A lone tyrosine, sitting in a loop between helices, was the most distinctive residue of our site. The target was a ribosome-associated YjgA family protein from Gammaproteobacteria, and the binder was an antibody Fv. However plausible they sound, all the structures and binding effects here were computed, not measured.

Here is the target: MNLTKTNLTKVPLDDSLLEAVELAQRLQKEARRRQLQYIGKLLRGIDVEPIREALDKIENKHNQQQAILQKLEILRDELIEQGDTALTDLLNDYPAADRQQLRNLIRMAQKEKAQNKPLKAYREIYQVLKDLILSD

And here is the starting antibody: VH: QVQLVQSGSEVKKPGASVKVSCKASGYTFTDYGISWVRQAPGQGLEWMGWIDAEDGETKYGNNLQGRVTVTTDTSTATAYMEVRSLTSDDTAVYYCARLKLKGGGPSIDVWGQGTLVTVSS VL: DVVMTQSPLSLPVTLGQPASISCRSSQSVNLLQLLNISNWFQQRPGQSPRRLIYKLFFLASGVPDRFSGSGSGTTFTLKISRVEAEDVGIYYCMQTLRTPFTFGQGTKVEIK

Backbone model:
Amino acid sequence: MNLTKTNLTKVPLDDSLLEAVELAQRLQKEARRRQLQYIGKLLRGIDVEPIREALDKIENKHNQQQAILQKLEILRDELIEQGDTALTDLLNDYPAADRQQLRNLIRMAQKEKAQNKPLKAYREIYQVLKDLILSD
Amino acid sequence: QVQLVQSGSEVKKPGASVKVSCKASGYTFTDYGISWVRQAPGQGLEWMGWIDAEDGETKYGNNLQGRVTVTTDTSTATAYMEVRSLTSDDTAVYYCARLKLKGGGPSIDVWGQGTLVTVSS
Amino acid sequence: DVVMTQSPLSLPVTLGQPASISCRSSQSVNLLQLLNISNWFQQRPGQSPRRLIYKLFFLASGVPDRFSGSGSGTTFTLKISRVEAEDVGIYYCMQTLRTPFTFGQGTKVEIK
């Protein structure tokens, strides 16, 4: 298990199992292998379905977040390629978006690519979209 | 602490009007909207409309066509909702709720305590 | 109008067991639009609603992490990993992608 400490607290482990898992995360090589075998022995003695469900939840959340970030990159590319057409579609879903700000950034990003310059506006469009779409 | 405090319950006869107040505190009133939602006894939630306290823009649901007016008084940080030409079908608990209109799309985050409006002959 | 359809409408659960409620939108949506149709509210008996989850899987402030959201396509799900007595009430999904904003029918969660 390659879980952060925060995510590990979300997994329903009793105290002894939690301690065993935390120890395994600090160990290396042969000591880790022995600790993992011990954890396996502990797991055979309990109902693992709650643990499995918690791990699936963590992985599924991560995968959904990555898919959303990937979609933002695709949207950025669409805005740059299609200009006002894609921007109008975005504003139908997110009317709080600043049309002029985004239009200016799109024009700058197109110019950056044509002139083979550092992609500052290109990266800034992504951050604007992320803040717009993912903010509360 | 963000808080929405609504006016007390009301009993009305058919054909009358009702005006419910919603006093906001703990935040900058003009940075948000106020949404209104009702719940008939034993029923689900029905969105009625919203008003943006910044500029007074409104949107209304389809079910109450023309009978609902929402307003704000920014000097008192208070939103109002009025339903005219009441019928017994308008008996419900009426909620105000804070509406974020800026950023990542509209969202409701804080609700008032509700105001029971009873329409009976 | 976008219709939000919840399932089940009644959910008797055993204390300490998981619960799962689904919601489906009548409008086809892409992944980014799904964020605006995947709001969840809880209404405890005799109380006003409170926000649980917004944008598919983000917990509102003060909501315990036994609550989670997920989804794909036009369907999204609220899960409670271990139901506690305080979780009794009615749960609503809500979309804010298009006016009029619409709620699901509600799911009554009760301890059996």
């Amino acid at each position: 298990m390659n879980l952060t400490k925060t995510n590990l607290t979300k997994v329903p482990l009793d105290d002894s199992l939690l301690e065993a898992v935390e120890l395994a995360q600090r160990l290396q090589k042969e000591a880790r292998r022995r600790q993992l075998q011990y954890i396996g022995k502990l797991l055979r003695g309990i109902d693992v379905e709650p643990i499995r469900e918690a791990l699936d939840k963590i992985e599924n959340k991560h995968n959904q977040q990555q898919a959303i970030l990937q979609k933002l990159e695709i949207l950025r590319d669409e805005l740059i390629e299609q200009g006002d057409t894609a921007l109008t579609d975005l504003l139908n879903d997110y009317p709080a978006a600043d049309r002029q700000q985004l239009r200016n950034l799109i024009r700058m990003a197109q110019k950056e690519k044509a002139q083979n310059k550092p992609l500052k506006a290109y990266r800034e469009i992504y951050q604007v979209l992320k803040d717009l779409i993912l903010s509360d | 602490q963000v808080q929405l405090v609504q006016s007390g319950s009301e009993v009305k006869k058919p054909g009358a009007s009702v005006k419910v107040s919603c006093k906001a505190s703990g935040y900058t009133f003009t940075d948000y909207g106020i949404s209104w939602v009702r719940q008939a006894p034993g029923q689900g939630l029905e969105w009625m409309g919203w008003i943006d306290a910044e500029d007074g823009e409104t949107k209304y649901g389809n079910n109450l066509q023309g009978r609902v007016t929402v307003t704000t008084d920014t000097s008192t940080a208070t939103a109002y909702m009025e339903v005219r030409s009441l019928t017994s079908d308008d008996t419900a608990v009426y909620y105000c709720a804070r509406l974020k209109l800026k950023g990542g799309g509209p969202s409701i985050d804080v609700w008032g305590q509700g105001t029971l409006v009873t329409v009976s002959s | 109008d976008v219709v939000m359809t919840q399932s089940p409408l009644s959910l008797p659960v055993t204390l300490g067991q998981p619960a799962s409620i689904s919601c489906r939108s009548s409008q086809s949506v892409n992944l980014l639009q799904l964020l605006n149709i995947s709001n969840w509210f809880q209404q405890r008996p005799g109380q006003s609603p409170r926000r649980l989850i917004y944008k598919l899987f983000f917990l509102a402030s003060g909501v315990p992490d036994r609550f989670s959201g997920s989804g794909s396509g036009t369907t999204f799900t609220l899960k409670i990993s271990r139901v506690e007595a305080e979780d009794v009430g009615i749960y609503y999904c809500m979309q804010t992608l298009r006016t009029p904003f619409t709620f699901g029918q509600g799911t009554k969660v009760e301890i059996k």

I will put VH or VL before antibody residues and leave target residues bare, numbering each chain sequentially. At the start, CDR-L1 met that tyrosine, Y94, along with I68, L72 and I133. CDR-L2 lay against the helix bearing Q65, CDR-L3 reached D93, and CDR-H3 followed the tail ending at D136.

## Mutant 1: CDR-H3 and CDR-L2

VH G103K + VL A60D gave a predicted gain in affinity. The glycine had only brushed the target, whereas the lysine lay against D131 and L132 and formed a salt bridge with D131. VL position 60 made no lasting contact either way, so the new charge pair was the likelier cause, despite two hydrogen bonds lost elsewhere. This mutant became the baseline, the best design so far, on which the next was built and against which it was judged.

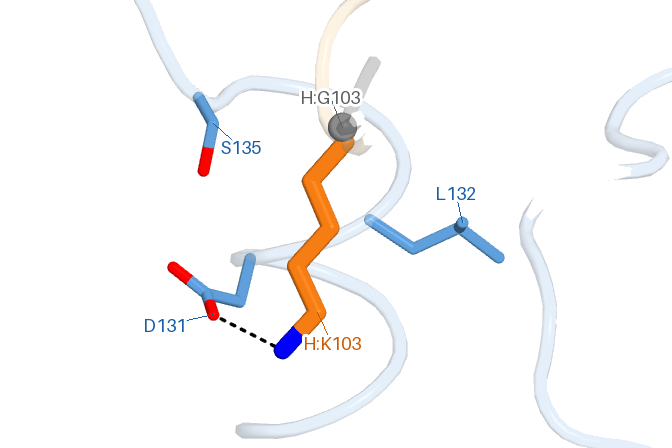
VH G103K near D131, L132 and S135, with the old side chain in gray, the new in orange and target residues in blue. In every panel, a dashed line is a polar contact in that particular model; the text goes by what most predictions agree on, which may be fewer bonds.

## Mutant 2: A serine and a phenylalanine

VH S107G + VL F58N was predicted to bind much more tightly. Direct contacts did not explain it: neither new residue engaged the target, and the old CDR-L2 phenylalanine had merely grazed Q65. However, VH G104 and VH G105 gained backbone hydrogen bonds to D131 and L132, so perhaps another glycine let CDR-H3 settle differently. Both substitutions entered the baseline.

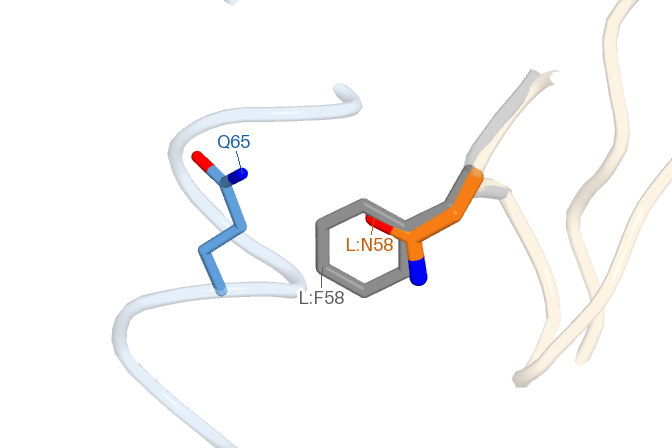
VL F58N, shown with target Q65.

## Mutant 3: CDR-H3 and CDR-L1

VH K102L + VL N36Y was expected to reduce affinity. The asparagine's hydrogen bond to Y94 gave way to tyrosine packing and a bond to the I133 backbone, while VH position 102 stayed peripheral. Meanwhile, CDR-H3 lost its two new backbone bonds and the salt bridge from VH K100 to D136. The bulky ring may have displaced that loop. The baseline stood.

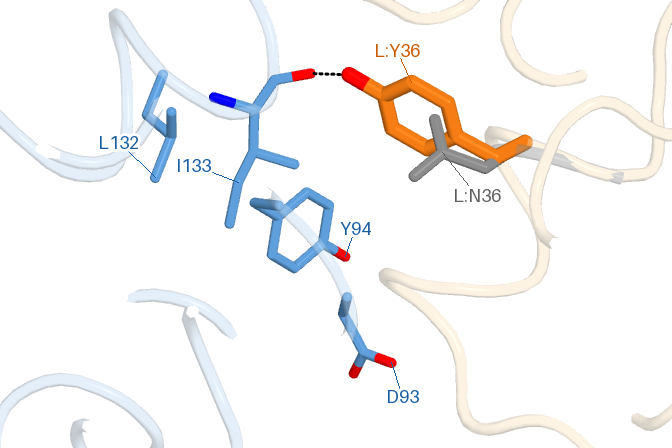
VL N36Y among target D93, Y94, L132 and I133.

## Mutant 4: Two positions in CDR-L1

For VL L31T + VL N36D, the prediction was a large loss, and neither was kept. Threonine retained the leucine's contacts with I68 and K71 but gave up A67. Aspartate, lacking the amide that lets asparagine donate a hydrogen bond, no longer bonded to Y94. Both substitutions added polarity beside largely nonpolar surfaces, which plausibly contributed.

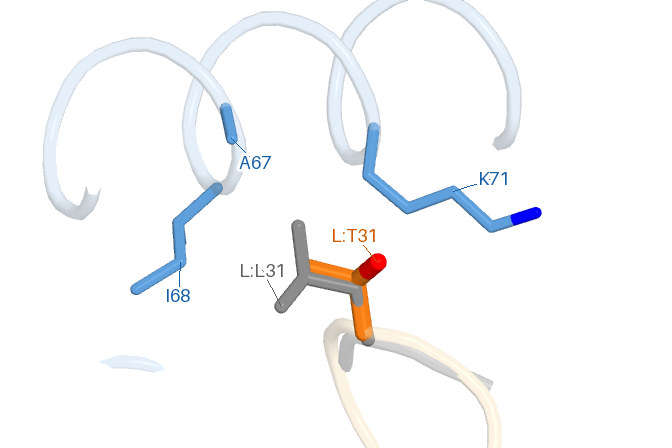
VL L31T beside target A67, I68 and K71.

## Mutant 5: Arginine and proline

VL N36R + VL F57P was predicted to bind far more weakly. In CDR-L2, the phenylalanine had spread across K61, Q64, Q65 and I68, a helical face that proline scarcely reached. The arginine leaned on Y94 and bonded to the D93 backbone, but CDR-H3 again shed two backbone bonds. Either substitution could have been costly, and both were dropped.

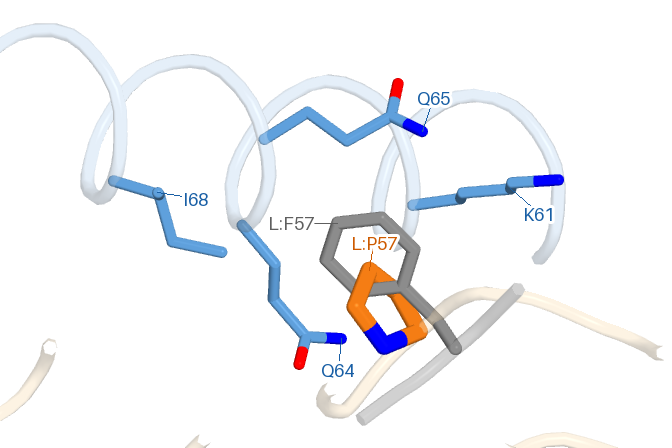
VL F57P facing target K61, Q64, Q65 and I68.

## Mutant 6: CDR-L1 and CDR-L3

VL N36L + VL T99I was expected to enhance affinity. Leucine exchanged the hydrogen bond to Y94 for nonpolar packing, and VL L32 recovered a backbone bond to Y94, though some hydrogen bonds to the tail disappeared. VL position 99, in CDR-L3, held no steady contact before or after. I would infer that a medium-sized hydrophobic side chain suited the tyrosine ring. The pair joined the baseline.

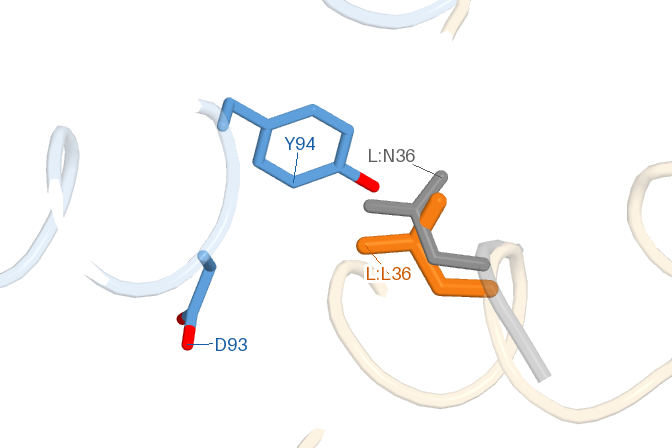
VL N36L next to target D93 and Y94.

## Mutant 7: CDR-H3 and the VL framework

VH G104E + VL Y54R brought a large predicted loss. The glycine's backbone bond to L132 vanished, and glutamate placed a negative charge close to D136. Although the framework arginine replaced the tyrosine's contacts to D136 with a salt bridge, VH K100 loosened its hold there and VH K103 lost its bridge to D131. Repulsion probably unsettled the loop. The baseline was retained.

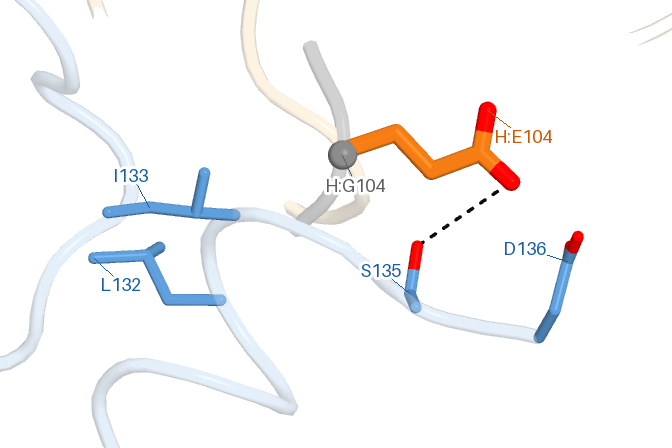
VH G104E with target L132, I133, S135 and D136.

## Mutant 8: Two phenylalanines

With VL L32F + VL L35F, the antibody was predicted to bind more weakly, so the leucines stayed. VL F32 kept the same partners, including K71, L72, L75 and I133, while VL F35 reached beyond I68 to I133 and L134. Yet neighboring VL N30 and VL L31 lost contact with K71 and A67, respectively. The larger rings may have made room for themselves at the expense of the rest of CDR-L1.

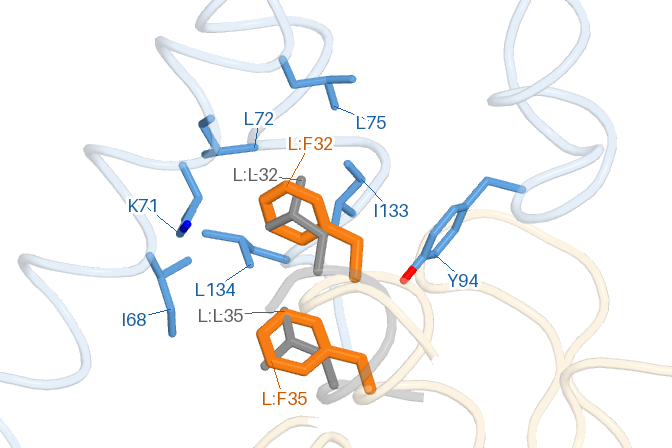
VL L32F + VL L35F amid target I68, K71, L72, L75, Y94, I133 and L134.

## Mutant 9: Alanine and valine

VL L36A + VL F57V produced a predicted loss. Alanine was too short to reach Y94, and valine held K61 and Q64 but let go of Q65 and I68. Both remained nonpolar, suggesting that these positions needed reach as well as hydrophobicity. Neither was carried forward.

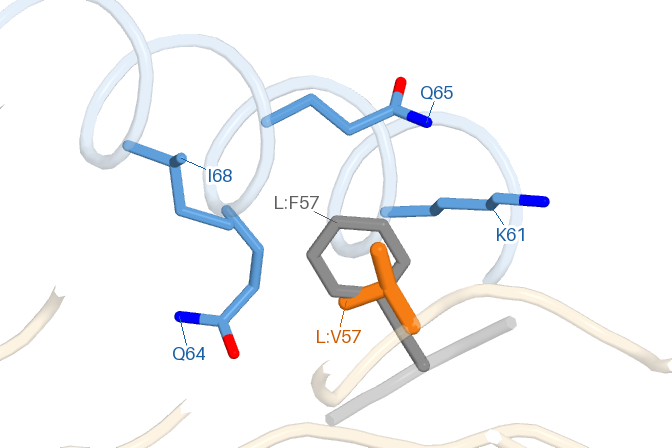
VL F57V opposite target K61, Q64, Q65 and I68.

## Mutant 10: Two positions in CDR-H3

VH K102L + VH G105W was expected to reduce affinity sharply. The lysine had little contact to lose, and the tryptophan rested on Y94, which glycine had only skimmed. But VH K103 lost its D131 salt bridge and L132 contact, and VH K100 stopped packing against D136. Accommodating the ring may have distorted the loop, and the baseline remained.

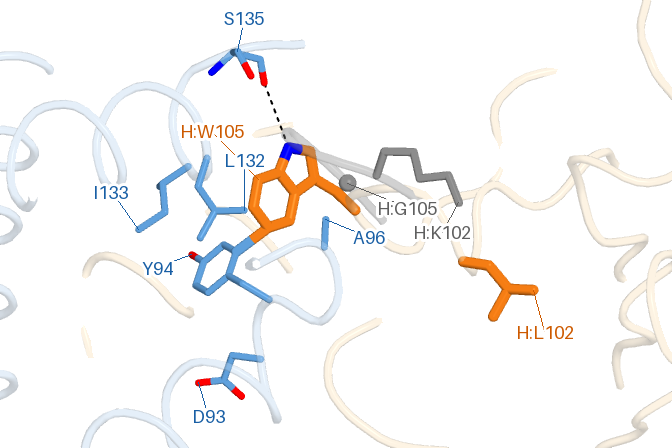
VH K102L + VH G105W near target D93, Y94, A96, L132, I133 and S135.

## Mutant 11: Methionine and valine

VL L32M + VL L35V came out as a large predicted loss and was set aside. The complex could not be modelled with confidence, so I cannot describe the new contacts. The original CDR-L1 leucines had covered I68, L72, L75 and I133, and their particular shape may have mattered.

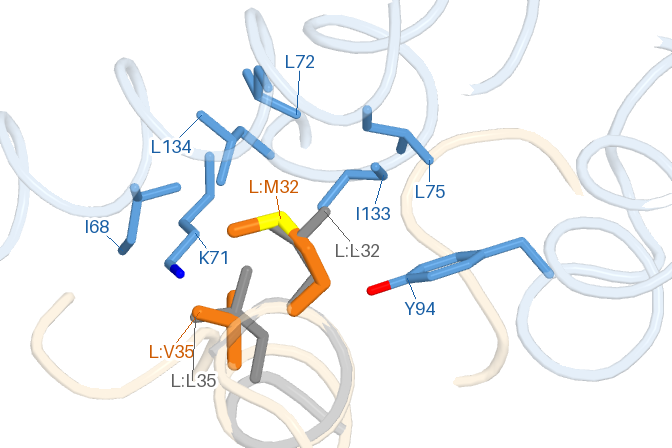
VL L32M + VL L35V, drawn with target I68, K71, L72, L75, Y94, I133 and L134.

## Mutant 12: A proline and a lysine

VH P106A + VL K55R left predicted affinity essentially unchanged. In CDR-L2, arginine kept the lysine's contacts and added a bond to the L134 backbone and a salt bridge to D136. However, VL R51 lost its own bridge to D136, and alanine gave up the CDR-H3 proline's contact with P95. These exchanges apparently cancelled, and the baseline was kept.

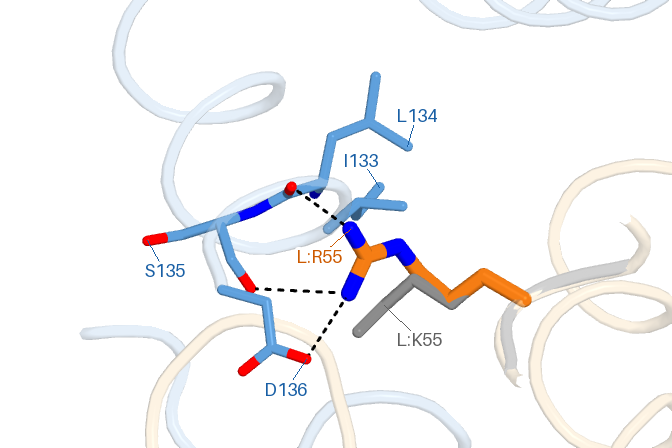
VL K55R alongside target I133, L134, S135 and D136.

## Mutant 13: Leucine and methionine

VH K100L + VH G105M was predicted to bind much more weakly. The lysine had held D136 through packing, a hydrogen bond and a salt bridge, and leucine preserved none of them. Methionine reached Y94 but, as with tryptophan, VH K103 lost its grip on D131 and L132. The missing charge and added bulk in CDR-H3 were both plausible causes. Neither substitution was adopted.

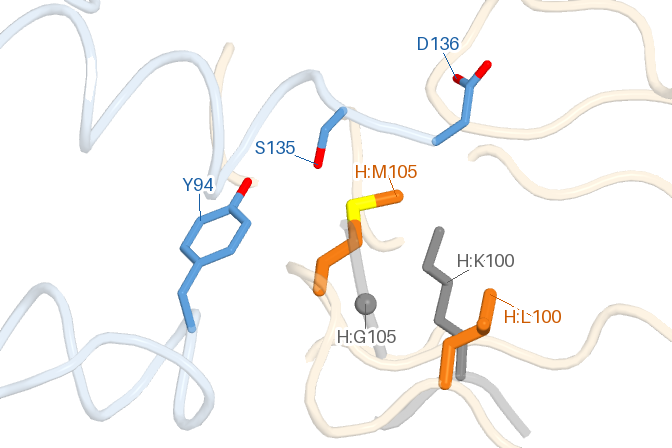
VH K100L + VH G105M with target Y94, S135 and D136.

## Mutant 14: CDR-L1 and CDR-L2

VL L36Y + VL L56Q was expected to reduce affinity greatly, leaving the baseline in place. Tyrosine touched Y94, as leucine had, and again bonded to the I133 backbone, while VL position 56 only grazed Q64 in either form. Elsewhere, VL R51 and VL Y54 lost polar bonds to D136. Both mutants carrying this tyrosine thus lost interactions with D136, hinting that it disturbed the tail.

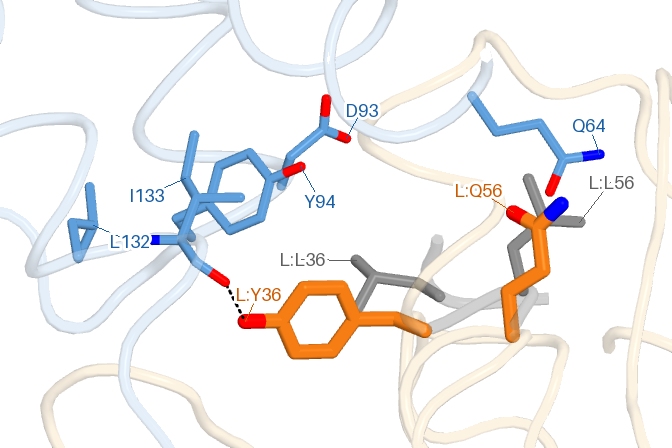
VL L36Y + VL L56Q with target Q64, D93, Y94, L132 and I133.

## What this target wants

The best design was mutant 6, predicted to bind far more tightly than the start. It carried VH G103K + VH S107G + VL N36L + VL F58N + VL A60D + VL T99I.

Here is its sequence: VH: QVQLVQSGSEVKKPGASVKVSCKASGYTFTDYGISWVRQAPGQGLEWMGWIDAEDGETKYGNNLQGRVTVTTDTSTATAYMEVRSLTSDDTAVYYCARLKLKKGGPGIDVWGQGTLVTVSS VL: DVVMTQSPLSLPVTLGQPASISCRSSQSVNLLQLLLISNWFQQRPGQSPRRLIYKLFNLDSGVPDRFSGSGSGTTFTLKISRVEAEDVGIYYCMQTLRIPFTFGQGTKVEIK

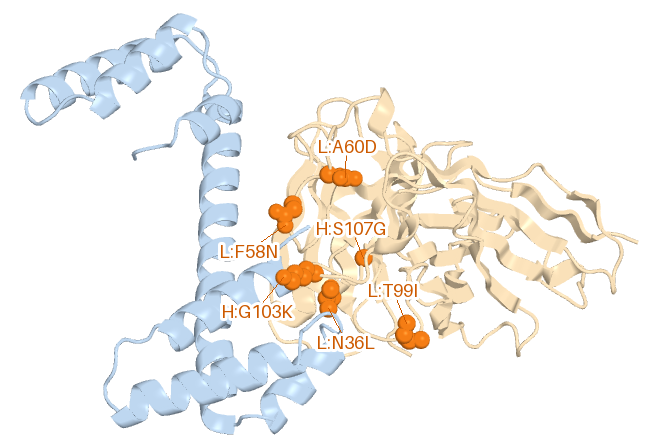
The whole final complex, with the target in pale blue, the antibody in pale orange and side chains that differ from the start as orange spheres.

Because substitutions always came in pairs, the lessons for single positions are inferences. At the acidic tail, the predictions favored positive charge: VH K103 for D131, and VH K100 and VL R51 for D136. They also favored glycines at VH 104, 105 and 107, which probably let CDR-H3 lie close to the target's backbone.

On the nonpolar surface, they favored leucines at VL 31, 32 and 35, another at VL 36 against Y94, and the broad ring of VL F57 across the helix. VL Q33 and VL R98 supplied polar partners for D93, though neither was varied.

The predictions argued against acid beside D136, bulk at VH 105, aromatic replacements in CDR-L1, and shortening the side chains that covered the helix and Y94. Above all, they favored new contacts that left the charge pairs with the tail intact.